# Mutating a nanobody against a bS18 acetyltransferase

The target is [ribosomal protein bS18]-alanine N-acetyltransferase from Bacillota.

Target sequence: MDRTAVRDMEERDLERVAEIEALSFSSPWSIEAFRKELRENSLAVYLVCEIDGELAGYMGMWKVVDEGHVTNVAVDPKFRGMGVGNELLSEMVIRARESNLVSMTLEVRVSNVQAIGLYKKHGFKDVGTRPKYYDNGEDAIIMWKTL

Starting nanobody, numbered sequentially along the chain: EVQLVESGGGLVQPGGSLRLSCAASGRTESMKAMAWYRQAPGKGRELVAGISSYGRIKYADSVKGRFTISRDNAKNTLYLQMNSLRPEDTAVYYCVAFLRNDKRPPDTLRRFDIYWGQGTLVTVSS

Modelled complex:
Amino acid sequence: MDRTAVRDMEERDLERVAEIEALSFSSPWSIEAFRKELRENSLAVYLVCEIDGELAGYMGMWKVVDEGHVTNVAVDPKFRGMGVGNELLSEMVIRARESNLVSMTLEVRVSNVQAIGLYKKHGFKDVGTRPKYYDNGEDAIIMWKTL
Amino acid sequence: EVQLVESGGGLVQPGGSLRLSCAASGRTESMKAMAWYRQAPGKGRELVAGISSYGRIKYADSVKGRFTISRDNAKNTLYLQMNSLRPEDTAVYYCVAFLRNDKRPPDTLRRFDIYWGQGTLVTVSS
């Protein structure tokens, strides 16, 4: 069955989420940090995307009053180019509207052209820069979407 | 790290007023947004009123026109003036602060830390 499905992240996903996290980031969250987040942070929304039952990526957002702050978006390299990021972000926008949020925001490396393109496709706009934000001296782009 | 201390809860008759305070201490310069949530018995936590990271004020529909949120940035204190109280406002009221974590480089650590107070009980009954 060739199916893409987006759903809430569950504790049973966390070994796979941690693997994807480690492949995607230089300072990955531990599985225990994810577990604490799922159990204790009632202001967060975490989604996973499956392709044929295999977890392919995940995305997080925090609800800060009436703003959605995207925390991370990660796709397993072997599933890149299959629309996983698009499906995750599309569902998160729906969740943000269902929560009566008025905007979404994120920060992204200036070099991450693929992620920037995805965010622009979904109506995020460049609104500023955090100079030398990342440990290699790279700037971050601040992006906002009105909902 | 931030500590939040709520005060001002208590027992009040319907139609009465209370003023809640939430004093913040610690790394208060990192606080970007603050809000009041409440939890009635058997219910989940719901937003009552909040001041967003850009200063926008939001109220729950059920409290609009009766409650006023304000923030004294110099004192790092959040207030909730509650007028025309109803039995349905009975709940534990929680202060919450959202701190930006500027030490989050390209890793997946959260950009905010969320701190909750211990809550203050408001009981509205005749």

All structures and binding effects here are predicted by computation, not measured in a laboratory.

1. P105T+F112L is predicted to bind about as well as the starting design, which remains the parent. In CDR3, Leu112 keeps phenylalanine's packing against target Trp62 and His69 but loses Val64, while position 105 only grazes the target either way. New contacts elsewhere may offset the smaller side chain.

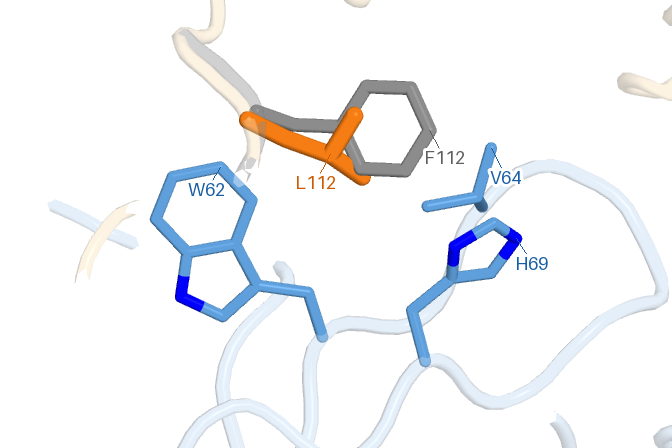
F112L, with the old side chain gray, the new one orange, and target Trp62, Val64 and His69 blue. Throughout, dashed lines are the polar contacts of just the one model drawn; the text follows the consensus of the predictions, so the two can differ.

2. With Y54S+R110S, binding is expected to stay level with the parent. In CDR2, Ser54 trades tyrosine's contacts with target Trp144 for hydrogen bonds to target Glu67. In CDR3, Ser110 still lies against target Trp62 but loses the salt bridge to Glu37. A new bridge between binder Asp107 and target Arg109 may compensate.

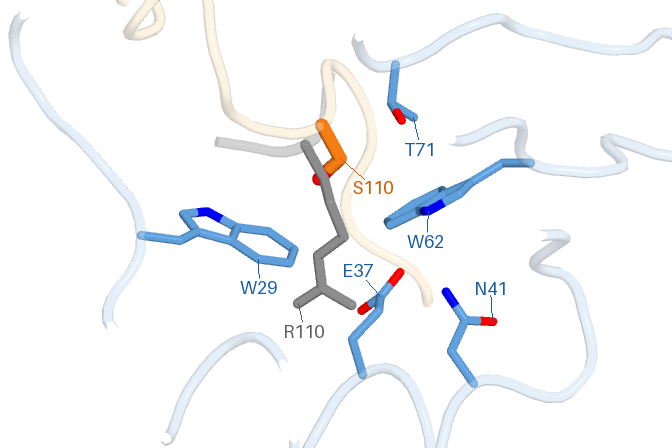
R110S beside target Trp29, Glu37 and Trp62.

3. For binding, N101T+D107G is predicted to be neutral. Position 101 of CDR3 goes from brushing target Tyr133 to no lasting contact, while Gly107 makes a backbone hydrogen bond with target Ser27, which the aspartate hardly reached. Nearby binder residues also gain hydrogen bonds, so added contacts alone do not guarantee improvement.

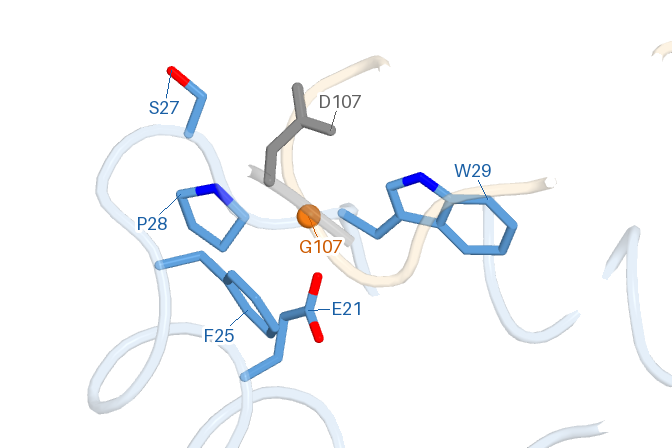
D107G near target Phe25, Ser27 and Trp29.

4. The prediction places A33F+R111Y below the parent. Phe33 in CDR1 packs against target Val64, which alanine only skimmed. Tyr111 in CDR3 stays against target Glu107 but replaces arginine's salt bridge with a hydrogen bond to its backbone. Either ring may fit poorly, or the lost charge pair may matter here.

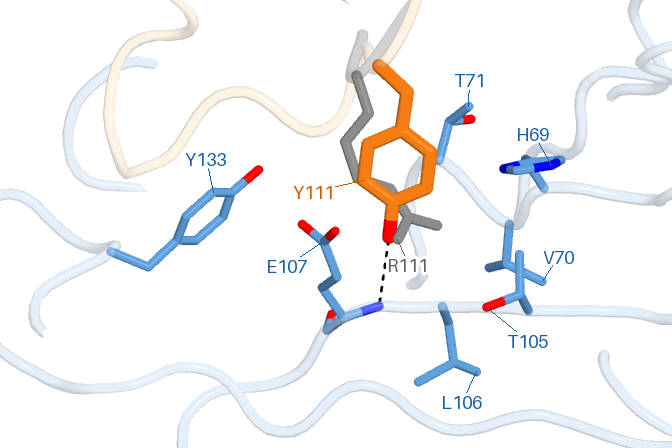
R111Y among target His69, Thr71 and Glu107.

5. With K32Y+S52T, binding is expected to increase, and this mutant becomes the parent. Lys32 in CDR1 had no stable contact, whereas Tyr32 lies against target Val64, Glu67 and His69 and hydrogen-bonds to the glutamate. In CDR2, Thr52 gives up serine's hydrogen bond to that same glutamate, along with its packing. A ring with a polar tip suits this mixed surface, making Tyr32 the likelier contributor, though neither mutation is tested alone.

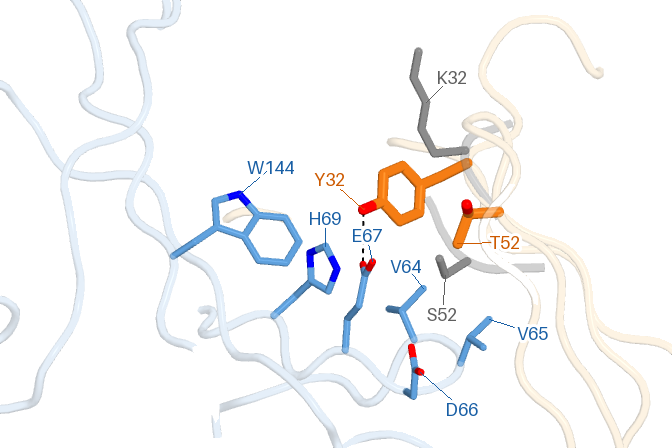
K32Y and S52T with target Val64, Val65, Glu67 and His69.

6. For binding, F98L+F112I is predicted to be strongly detrimental. In the parent, these CDR3 rings cover a largely hydrophobic patch, Phe98 on target Leu43 and Val64, and Phe112 on target Trp62, Val64 and His69. The mutant cannot be placed reliably, so its contacts are unknown. Since leucine was tolerated at 112, suspicion falls on losing Phe98 or on isoleucine's branching close to the backbone.

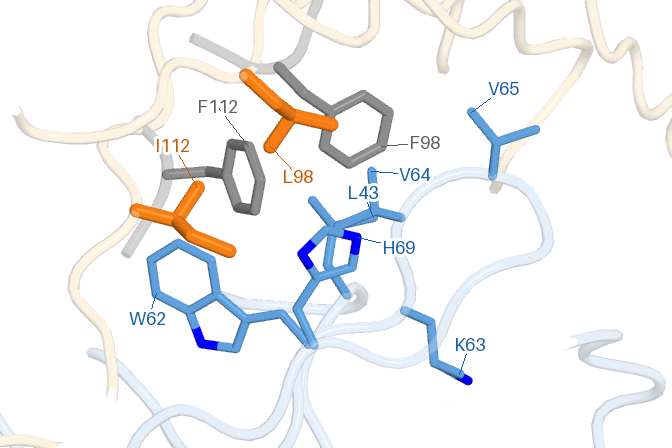
F98L and F112I with target Leu43, Trp62, Val64 and His69.

7. Modelling ranks Y32R+Y54G below the parent. Both tyrosines lose their hydrogen bonds to target Glu67, the packing at binder position 32 disappears, and neither replacement finds a steady partner. Arginine, like the original lysine, goes unused, suggesting that a nearby glutamate is not enough to make position 32 favor positive charge.

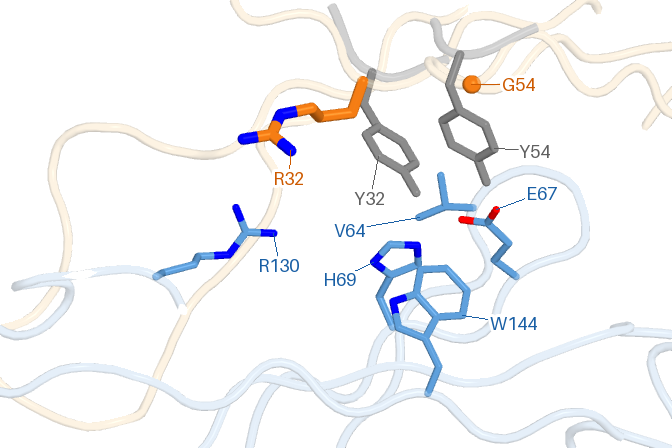
Y32R and Y54G near target Val64, Glu67, His69 and Trp144.

8. With Y32E+R100H, binding is expected to fall far below the parent's. Glu32 only grazes target His69 and puts a negative charge where tyrosine engaged target Glu67. In CDR3, His100 relieves arginine's close approach to the like-charged target Arg130 but loses a salt bridge to target Glu107. Both mutations could contribute to the drop.

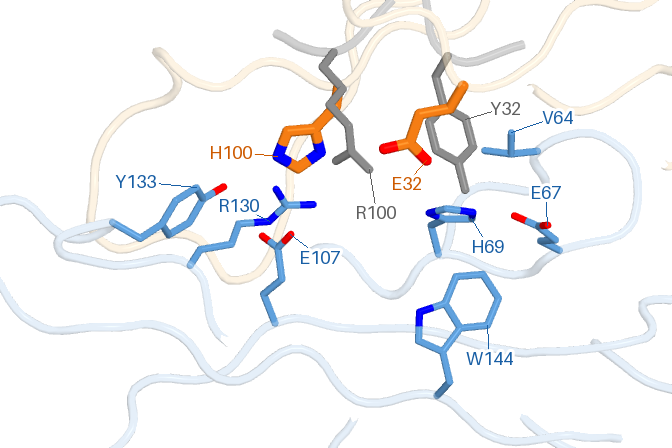
Y32E and R100H with target Glu67, His69, Glu107 and Arg130.

9. As far as predicted binding goes, L109K+R111P is beneficial, and both mutations are carried forward. In CDR3, Lys109 keeps leucine's packing against target Trp29 and Asn72, adds Phe25, and forms a salt bridge with Glu21. Lysine's hydrocarbon stem and charged tip seem well matched to aromatics beside an acid. Binder Arg111 had no steady contact in this parent, whereas Pro111 rests on target Trp62 and Thr71 and may stiffen the loop. Binder Arg110 also regains its bridge to target Glu37.

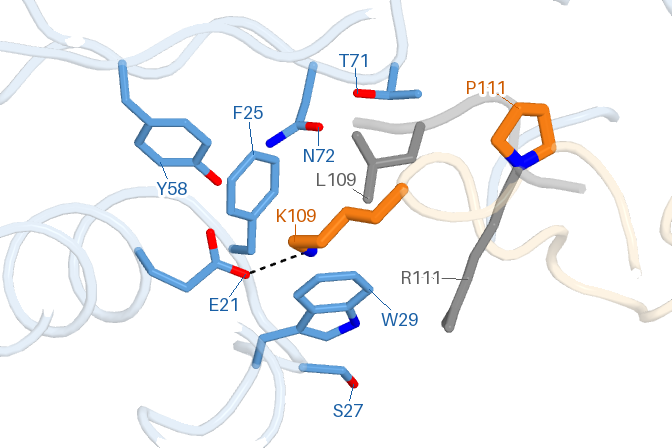
L109K and R111P among target Glu21, Phe25, Trp29, Thr71 and Asn72.

10. The calculation puts Y54D+T108K level with the parent, which is retained. Binder position 54 makes no lasting contact here as either tyrosine or aspartate. In CDR3, Lys108 turns threonine's glancing contact with target Tyr134 into packing, without evident benefit.

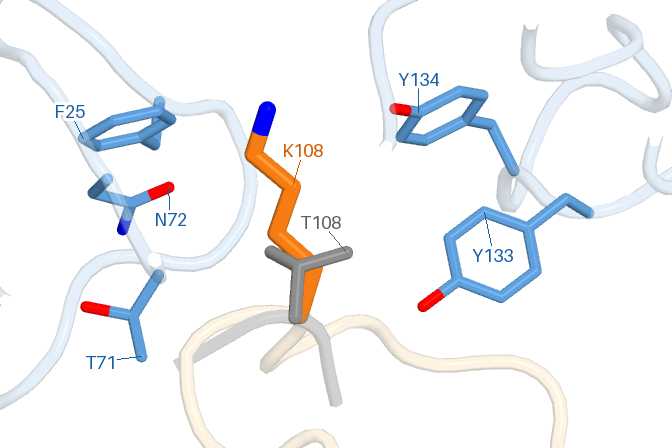
T108K near target Thr71, Tyr133 and Tyr134.

11. With T52N+P111L, binding is expected to decrease relative to the parent. Asn52 gains a hydrogen bond to target Asp66, where threonine made only slight contacts. Leu111 keeps target Thr71 but exchanges Trp62 for His69, and binder Leu47 comes off target Val65. Losing that packing, or proline's backbone constraint, may outweigh the new polar contacts.

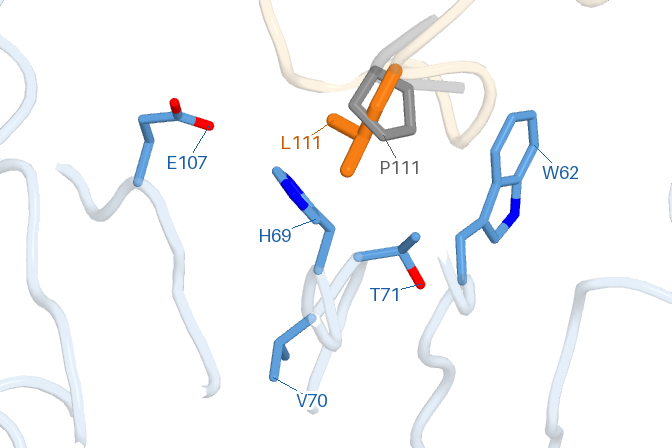
P111L with target Trp62, His69 and Thr71.

12. For binding, K58P+I114L is predicted to be beneficial, giving a new parent. In CDR2, Lys58 lay against target Asp66 without forming a salt bridge, and the compact, nonpolar Pro58 covers both that residue and target Val65. Leu114 in CDR3 meets target Leu43 and Trp62, as isoleucine did, and binder Tyr54 returns to target Trp144. Better hydrophobic fit at either mutated position could explain the gain.

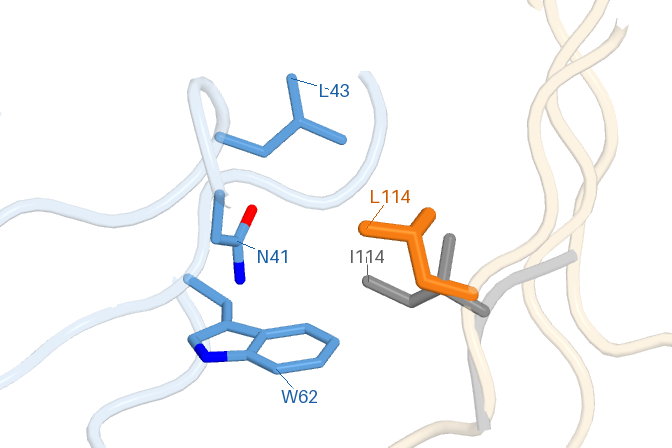
I114L beside target Asn41, Leu43 and Trp62.

13. Modelling places P105K+T108K level with the parent, so neither mutation is kept. Lys105 loses proline's packing against target Asp135, while Lys108 trades threonine's hydrogen bond to target Asn72 for packing against Tyr134. These exchanges, with some repacking elsewhere, appear to cancel.

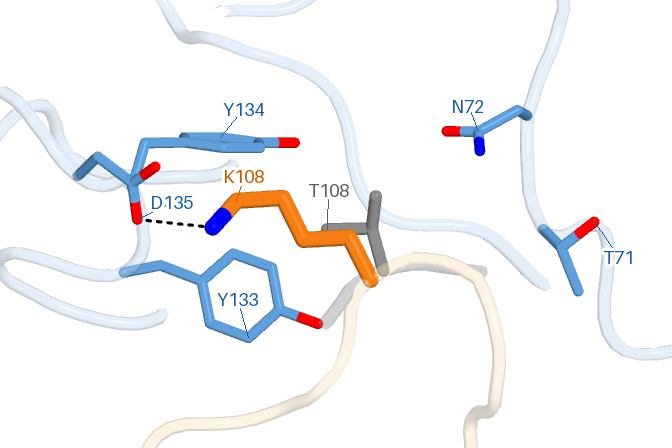
T108K with target Asn72, Tyr134 and Asp135.

14. With M34D+T108K, binding is expected to increase, and the mutant becomes the parent. Lys108 again gives up the bond to target Asn72, but now forms a salt bridge with target Glu107. In CDR1, Met34 brushed target Val65 and Asp34 has no steady contact, yet binder Tyr37 gains a hydrogen bond to that valine's backbone and binder Phe98 packs against it. Since both earlier T108K mutants were neutral, Asp34 may help indirectly, though the contacts do not show how.

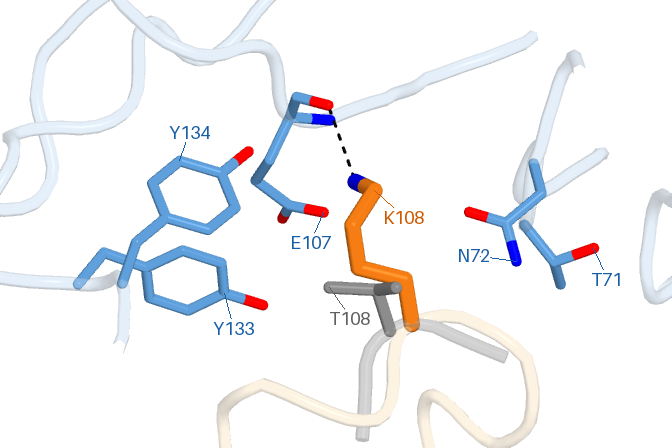
T108K near target Asn72, Glu107 and Tyr134.

15. In terms of predicted binding, F98S+L114V is strongly detrimental. Ser98 only grazes target Val64, where phenylalanine covered Leu43, Val64 and Val65. Val114 keeps target Trp62 but loses Leu43. The nanobody shifts, and its Tyr32 and Tyr37 lose their hydrogen bonds to the target. Both mutants lacking Phe98 fare badly, suggesting that this ring anchors the interface, although each carries a second mutation.

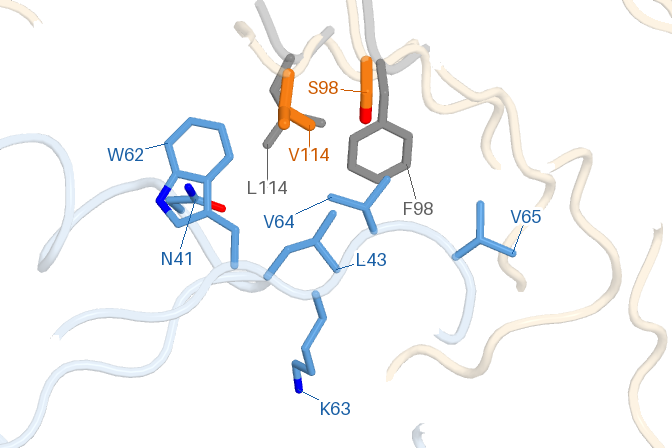
F98S and L114V with target Leu43, Trp62, Val64 and Val65.

The best design is mutant 14, which carries K32Y+M34D+S52T+K58P+T108K+L109K+R111P+I114L. It is predicted to bind far better than the start, and its interface is modelled with confidence.

Final sequence: EVQLVESGGGLVQPGGSLRLSCAASGRTESMYADAWYRQAPGKGRELVAGITSYGRIPYADSVKGRFTISRDNAKNTLYLQMNSLRPEDTAVYYCVAFLRNDKRPPDKKRPFDLYWGQGTLVTVSS

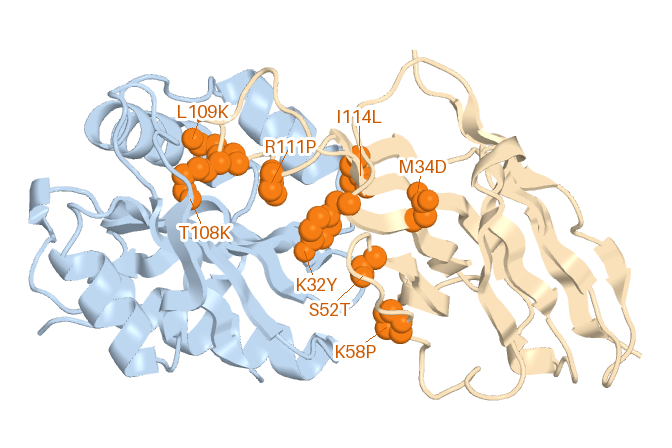
The final complex, with the target pale blue, the binder pale orange, and side chains that differ from the start as orange spheres.

The predictions favor a binder that covers target Leu43, Trp62, Val64 and Val65 with aromatic and nonpolar side chains. CDR3 supplies Phe98, Pro111, Phe112 and Leu114, helped by Pro58 in CDR2 and framework Tyr37, Leu47 and Trp116. At binder position 32 they favor tyrosine, which both packs and hydrogen-bonds to target Glu67. Around this core, they favor long basic side chains that reach the target's acids: binder Arg56, Lys108, Lys109 and Arg110 pair with target Asp66, Glu107, Glu21 and Glu37, respectively. The Lys108 bridge appears only alongside binder Asp34, and the Arg110 bridge seems replaceable.

The changes to avoid in the binder are shrinking Phe98, putting a charge at 32, and probably placing tyrosine or leucine at 111, while positions 54 and 105 look more forgiving. Because every mutant carries paired mutations, these preferences at single positions remain inferences.